# Fitting a nanobody to a bacterial DUF4258 protein

How does a binder cover a greasy patch bordered by positive charges? That is the problem posed by this site on a bacterial DUF4258 domain-containing protein. Its strands present aromatic and aliphatic side chains, while nearby arginines and a lysine need either water or polar partners.

The target sequence: MQYRDLIYRIHARQSMFTRSISDECVEHILQHGEAIEDYPHAFPFSAKLLLGRCNERPIHVVAAENRGKQQVIVITAYEPTIDKWEPDMKTRRKHS

The starting nanobody: EVQVVESGGGLVQPGGSLRLSCAASGFDDYFFIAEMGWYRQAPGNQHERVAIIYASGSTNYPDSVKGRFTISRDNAKNTGYLQMNSLKSEDTAVYYCATILNEFGEDELEYWGQGTQVTVSS

All structures here are computed, and each verdict on binding comes from scoring a predicted interface, with nothing measured. Numbering runs sequentially along each chain, without an antibody scheme. Every mutant is built on and compared with the baseline, the best binder so far.

## The CDR1 and CDR3 loops

The first mutant has valine in place of Phe32 and leucine in place of Phe104. The CDR1 ring at 32 rests against target Tyr39, Ala42, Ala47 and Ile75, and the CDR3 ring at 104 against target Tyr39, Val62 and Tyr78. It is predicted to bind far worse, with no reliable pose. Hydrophobicity alone may not replace the size and shape of these rings.

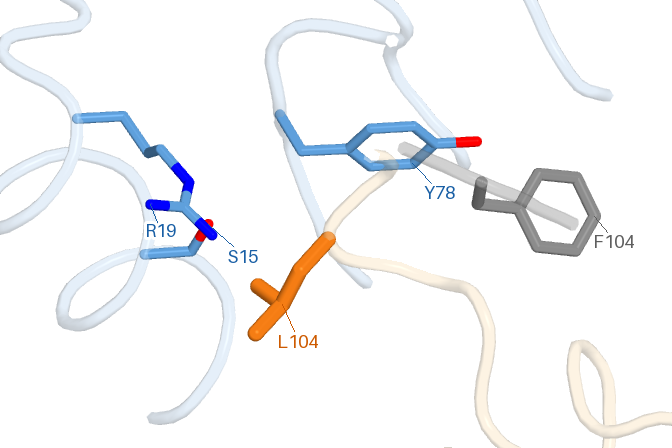
Leucine in place of Phe104 near target Ser15, Arg19 and Tyr78, with the old binder overlaid on the new pose (old side chain gray, new orange, target blue). The close-ups each come from a single predicted structure, whose polar contacts are dashed; the discussion ignores those that don't recur across predictions.

Next come tyrosine in place of Asp28, isoleucine in place of Tyr30, tyrosine in place of Ile33 and tryptophan in place of Asn102. Tyr30 lies against target Phe43, Pro44, Ala64 and Ile75, Asn102 hydrogen-bonds to target Lys84, and the others only graze the surface. The predicted effect is strongly negative. No convincing complex forms, perhaps through lost packing or added bulk.

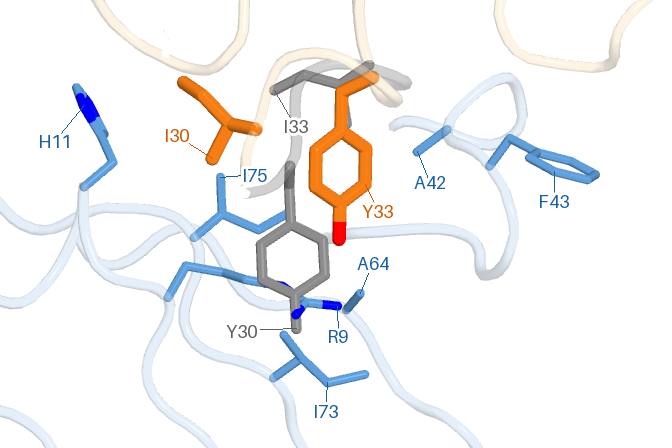
Isoleucine in place of Tyr30 and tyrosine in place of Ile33, overlaid near target Arg9, Phe43 and Ile75.

Within CDR1, one mutant puts valine in place of both Asp29 and Phe32, alanine in place of Tyr30 and leucine in place of Ile33. Beside the packed rings, Asp29 forms a salt bridge with target Arg9. This comes out far behind in the prediction. Its placement is uncertain, plausibly because the charge and both rings go at once.

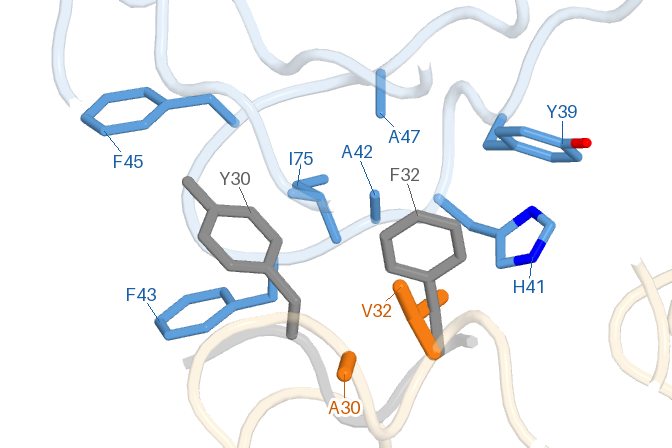
Alanine in place of Tyr30 and valine in place of Phe32, near target Tyr39, Phe43 and Ile75.

Another combines phenylalanine in place of Asp29, leucine in place of Tyr30 and aspartate in place of Glu103, which pairs with target Arg92. Predicted binding is much worse, and no dependable pose emerges. Since position 103 stays acidic, the CDR1 changes seem the likelier cause.

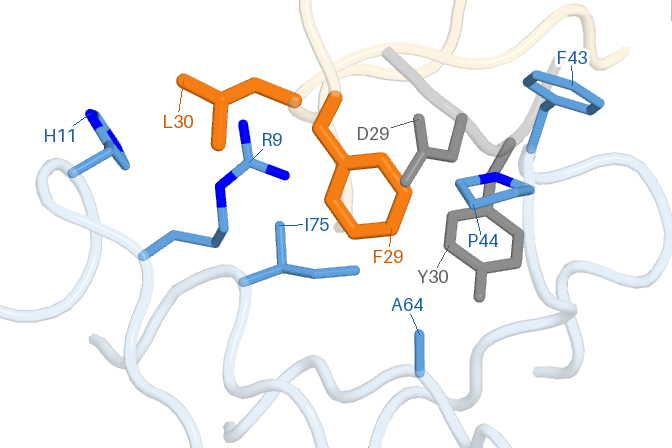
Leucine in place of Tyr30 and phenylalanine in place of Asp29, overlaid near target Arg9, Phe43 and Pro44.

## Around target Arg9, His11 and the C-terminal tail

Glutamate in place of Asp29 now joins arginine in place of Glu35, phenylalanine in place of Glu106 and aspartate in place of Glu108. Asp29 holds target Arg9, Glu106 brushes target His11, Arg19 and Lys84, and the others lack steady contacts. The mutant is predicted to bind better and becomes the baseline.

Glu29 and Phe106 both settle against target His11. Binder Ser56 meets target Tyr39 and Phe104 gains a backbone hydrogen bond to target Thr76, although the Arg9 salt bridge goes and Tyr30 leaves target Ala64. Covering His11 may help, but no single substitution can claim the gain.

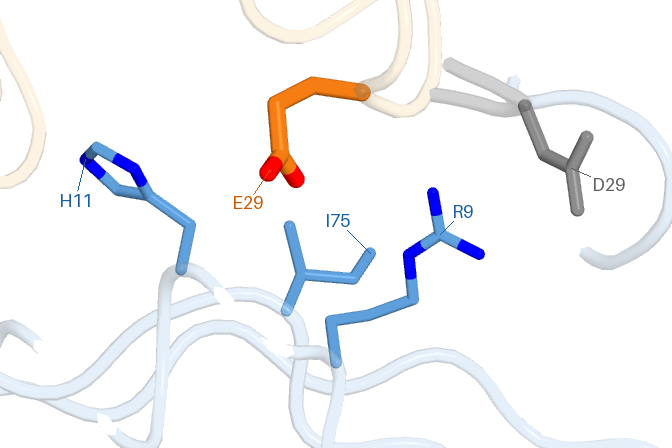
Glutamate in place of Asp29, overlaid near target Arg9, His11 and Ile75.

The next pair is proline in place of Asp28, whose backbone hydrogen-bonds to target Arg9, and arginine in place of Tyr54, which leans on target His95. The predicted effect is positive, so both carry forward.

Arg54 hydrogen-bonds to the backbone of target Ser96, despite the like charge of target Arg92 nearby. Pro28 only skims Arg9, but binder Glu29 now forms a salt bridge with that arginine and touches target Ile75, while Tyr30 loses target Phe43. Proline may stiffen CDR1 in a useful shape, or the new bond to the tail may matter more.

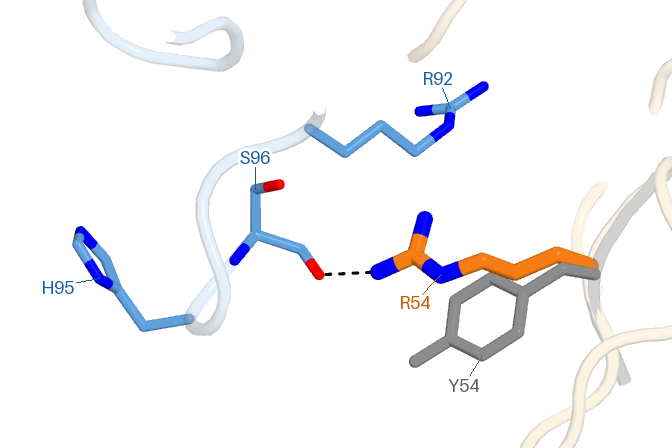
Arginine in place of Tyr54, beside target Arg92, His95 and Ser96.

## The contact loops and their surroundings

Aspartate in place of Asn60 and serine in place of Leu109 alter residues with no steady hold on the target. The mutant falls far behind in the prediction. Neither newcomer makes contact, yet Tyr30 trades target Arg9 and Pro44 for His11, and Glu29 leaves target Ile75, despite gains elsewhere. The cause may be indirect, such as weaker loop support.

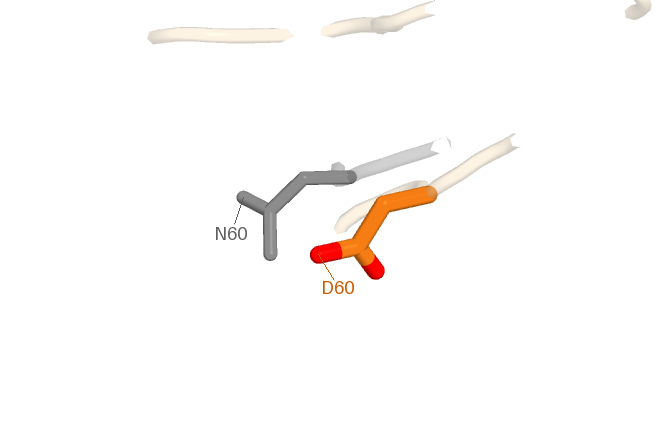
Aspartate in place of Asn60, with no target residue close enough to draw.

Another mutant carries aspartate in place of Glu29, leucine in place of Tyr30, arginine in place of Ile100 and glycine in place of Asn102. The first two residues contact target Arg9 and Ile75, Ile100 has no steady partner, and Asn102 bonds to target Lys84. It is predicted to bind much worse. The salt bridge survives, but Leu30 and Gly102 hardly reach the target, and Arg100 sits near Lys84, suggesting repulsion on top of lost contacts.

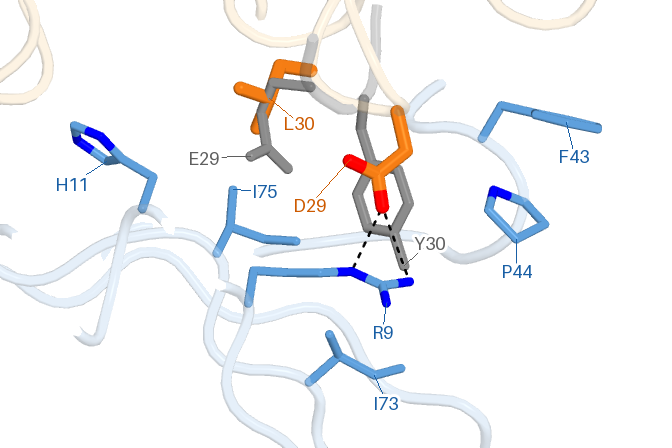
Leucine in place of Tyr30 and aspartate in place of Glu29, near target Arg9, Pro44 and Ile75.

Binder Phe32, Ser56 and Phe104 all touch target Tyr39. Here they change together, with tyrosine in place of both Phe32 and Ser56 and valine in place of Phe104, plus leucine in place of Arg54. The predicted effect is sharply negative, leaving no trustworthy pose. Crowding on one side of Tyr39 and a gap on the other could be responsible.

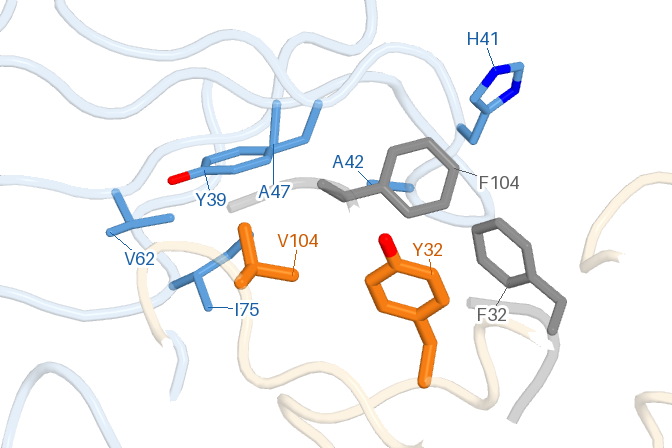
Valine in place of Phe104 and tyrosine in place of Phe32, overlaid near target Tyr39, Val62 and Ile75.

Spanning all three loops are methionine in place of Tyr30, glutamine in place of Arg54, leucine in place of Asn102 and isoleucine in place of Phe104. The old residues' target partners include Pro44, Ser96, Lys84 and Tyr78, respectively. Modelled binding is far worse. Without a settled pose, the loss of two rings is only a plausible explanation.

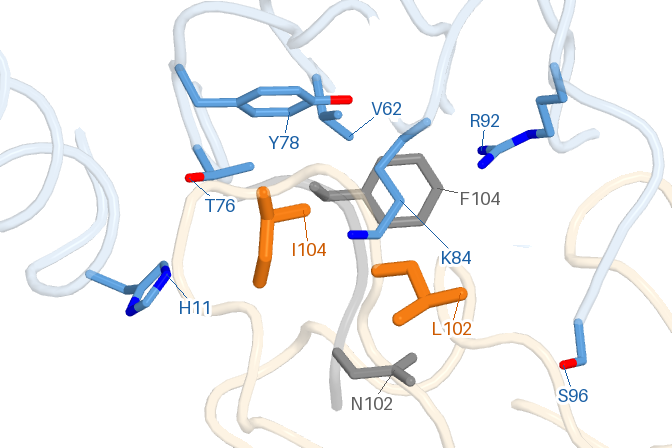
Isoleucine in place of Phe104 and leucine in place of Asn102, near target Val62, Tyr78 and Lys84.

Aspartate in place of Asn60 and serine in place of Leu109 return, now with isoleucine in place of Met36. None of the three steadily touches the target. The prediction puts this mutant far behind. Glu29 and Tyr30 lose the same packing as with the pair alone, which points toward the shared substitutions.

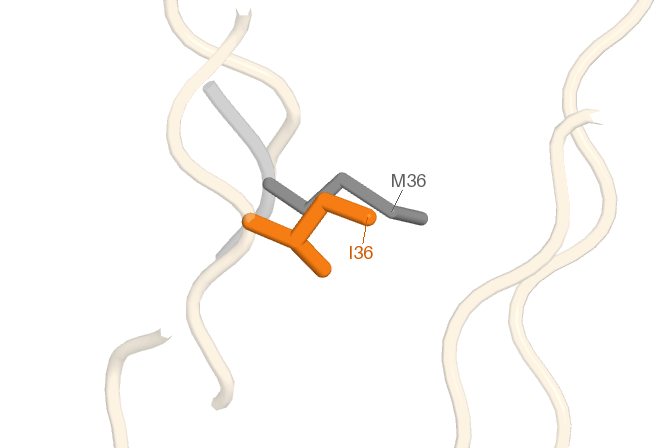
Isoleucine in place of Met36, with no target residue close enough to draw.

## The patch at target Arg9, Pro44 and Ile75

Threonine in place of Tyr30, which covers this patch, comes with serine in place of both Asn102 and Asp107. Asn102 bonds to target Lys84, while Asp107 has no regular partner. The result is predicted to bind far worse. Ser102 keeps the backbone bond, but Thr30 merely grazes target Arg9 and Phe43, making the missing ring the leading suspect.

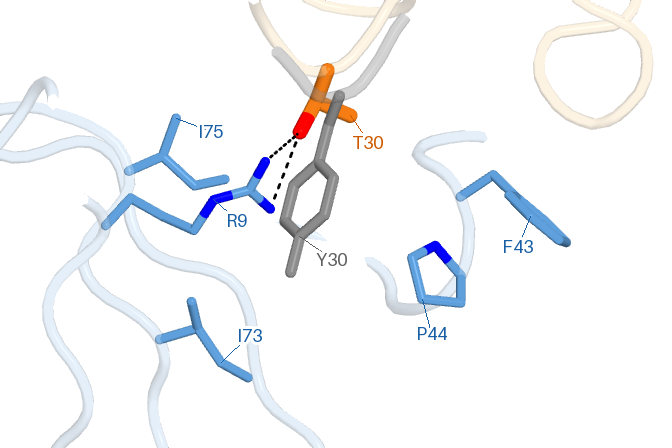
Threonine in place of Tyr30, near target Arg9, Phe43 and Ile75.

Lysine in place of Glu29 and proline in place of Tyr30 change both partners of target Arg9, while leucine in place of Phe104 alters the contact with target Val62 and Tyr78. The predicted effect is large and negative, with no credible pose. Lysine might repel Arg9, compounding the loss of the rings.

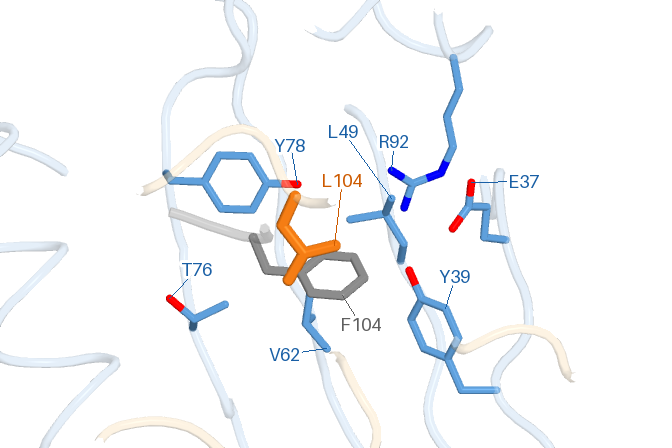
Leucine in place of Phe104, near target Tyr39, Val62 and Tyr78.

Those same Arg9 partners change again, with phenylalanine in place of Glu29 and leucine in place of Tyr30. This pair comes out far behind in the prediction and cannot be placed reliably. A ring at 29 apparently cannot make up for the acid and the tyrosine.

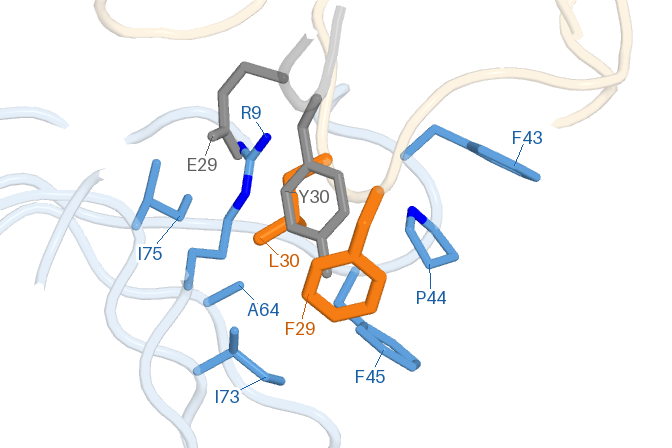
Leucine in place of Tyr30 and phenylalanine in place of Glu29, near target Arg9, Pro44 and Ile75.

## From target Arg92 across the strands

Aspartate in place of Glu103, the partner of target Arg92, is combined with isoleucine in place of Met36 and leucine in place of Ile100, neither a steady contact. The mutant comes out ahead in the prediction, and all three substitutions enter the baseline.

Asp103 keeps the salt bridge, Ile36 and Leu100 stay off the interface, and binder Arg35 now lies near Arg92. A shorter acid may give up less freedom on pairing, or internal packing may improve. The contacts alone do not explain the gain.

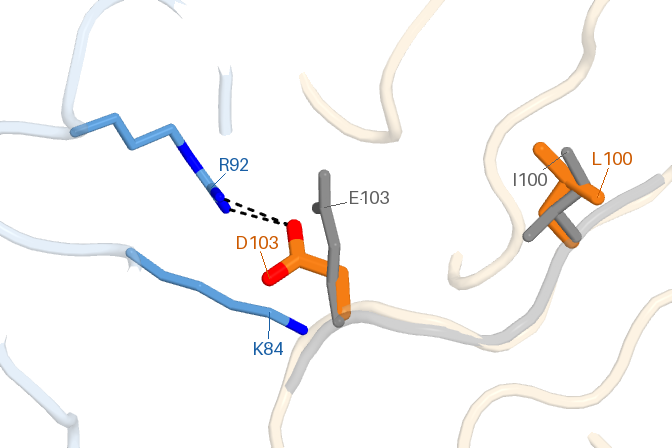
Aspartate in place of Glu103 and leucine in place of Ile100, with target Lys84 and Arg92.

Next is glutamine in place of both Arg54 and Phe104, with alanine in place of Asp103 and phenylalanine in place of Gly105. Glycine's backbone bonds to target Arg19, and the others engage target Ser96, Tyr78 and Arg92. Binding is predicted to be much worse. No firm pose remains, perhaps because CDR3 loses packing, charge and flexibility together.

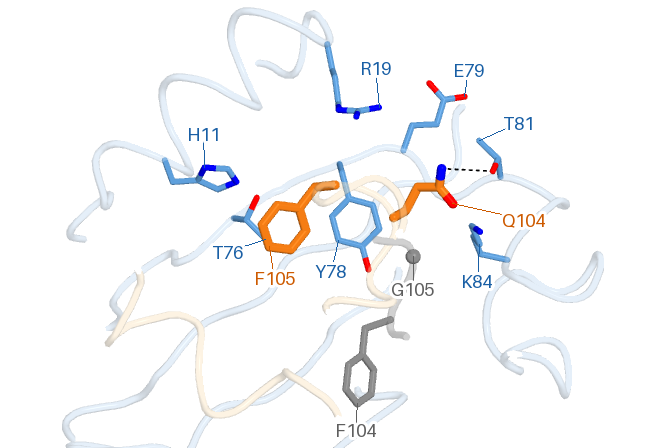
Glutamine in place of Phe104 and phenylalanine in place of Gly105, overlaid near target Arg19, Thr76 and Tyr78.

Serine in place of Tyr30 and glutamine in place of Asn102 revisit the target's Pro44 patch and Lys84. The predicted effect is strongly negative. Gln102 preserves the backbone bond, whereas Ser30 scarcely reaches target Ile75. A hydroxyl without the ring appears insufficient.

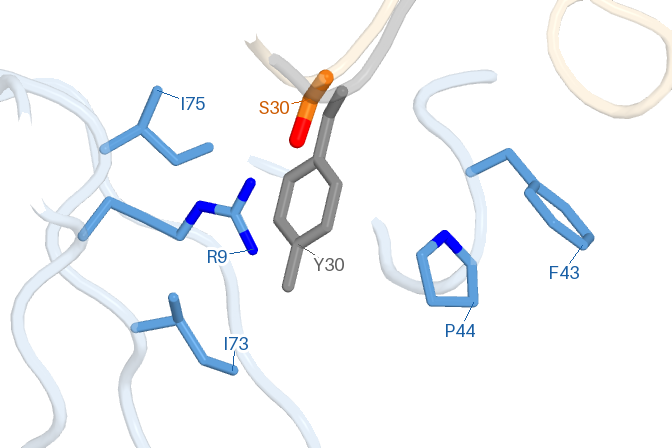
Serine in place of Tyr30, near target Arg9, Pro44 and Ile75.

Alanine in place of Tyr30 is paired with valine in place of Phe106, which rests on target His11 and Thr76. This mutant is predicted to bind far worse. Ala30 makes only glancing contact, Val106 shifts to target Tyr78, and Glu29 gives up its salt bridge for target His11. Both smaller side chains probably leave surface uncovered.

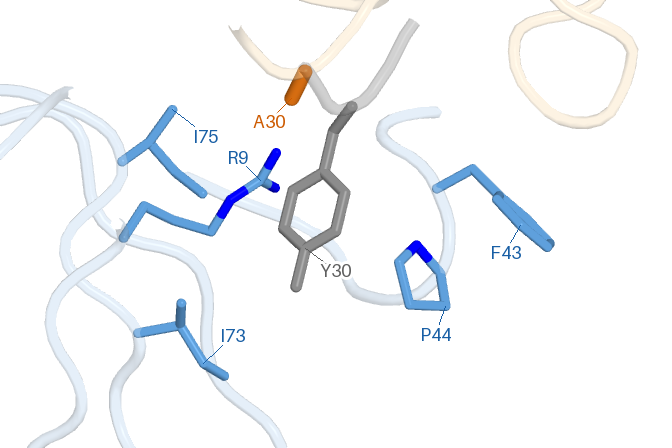
Alanine in place of Tyr30, near target Arg9, Pro44 and Ile75.

## The whole interface

The best design carries Pro28, Glu29, Arg35, Ile36, Arg54, Leu100, Asp103, Phe106 and Asp108. It is predicted to bind far better than the start, with a confidently modelled interface.

Its sequence: EVQVVESGGGLVQPGGSLRLSCAASGFPEYFFIARIGWYRQAPGNQHERVAIIRASGSTNYPDSVKGRFTISRDNAKNTGYLQMNSLKSEDTAVYYCATLLNDFGFDDLEYWGQGTQVTVSS

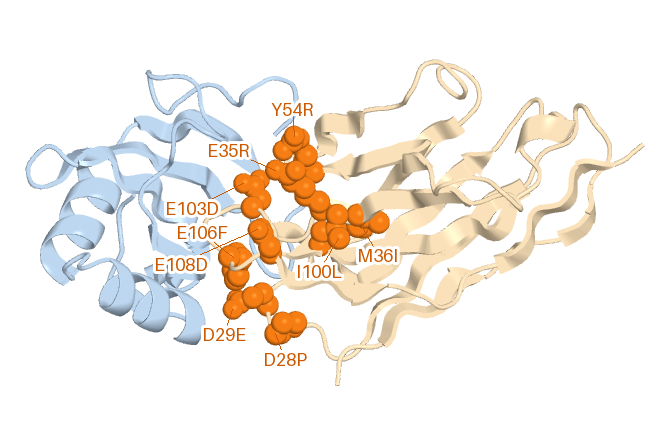
The final complex, with the target pale blue, the binder pale orange and substituted side chains as orange spheres.

The predictions favor an aromatic core: Tyr30 on target Arg9, Pro44 and Ile75, Phe32 and Phe104 around target Tyr39, and Phe106 on target His11 and Thr76. Every mutant replacing one of these falls far behind, although none changes that residue alone.

At the rim, they favor glutamate at 29 and aspartate at 103, facing target Arg9 and Arg92. Backbone hydrogen bonds link Asn102 and Gly105 to target Lys84 and Arg19, and the long side chain of Arg54 reaches target Ser96.

They argue against trading the rings for small or aliphatic side chains and, less directly, against positive charge at 29 or 100. Aspartate at 60 together with serine at 109 is also best avoided, even though neither has a steady contact with the target.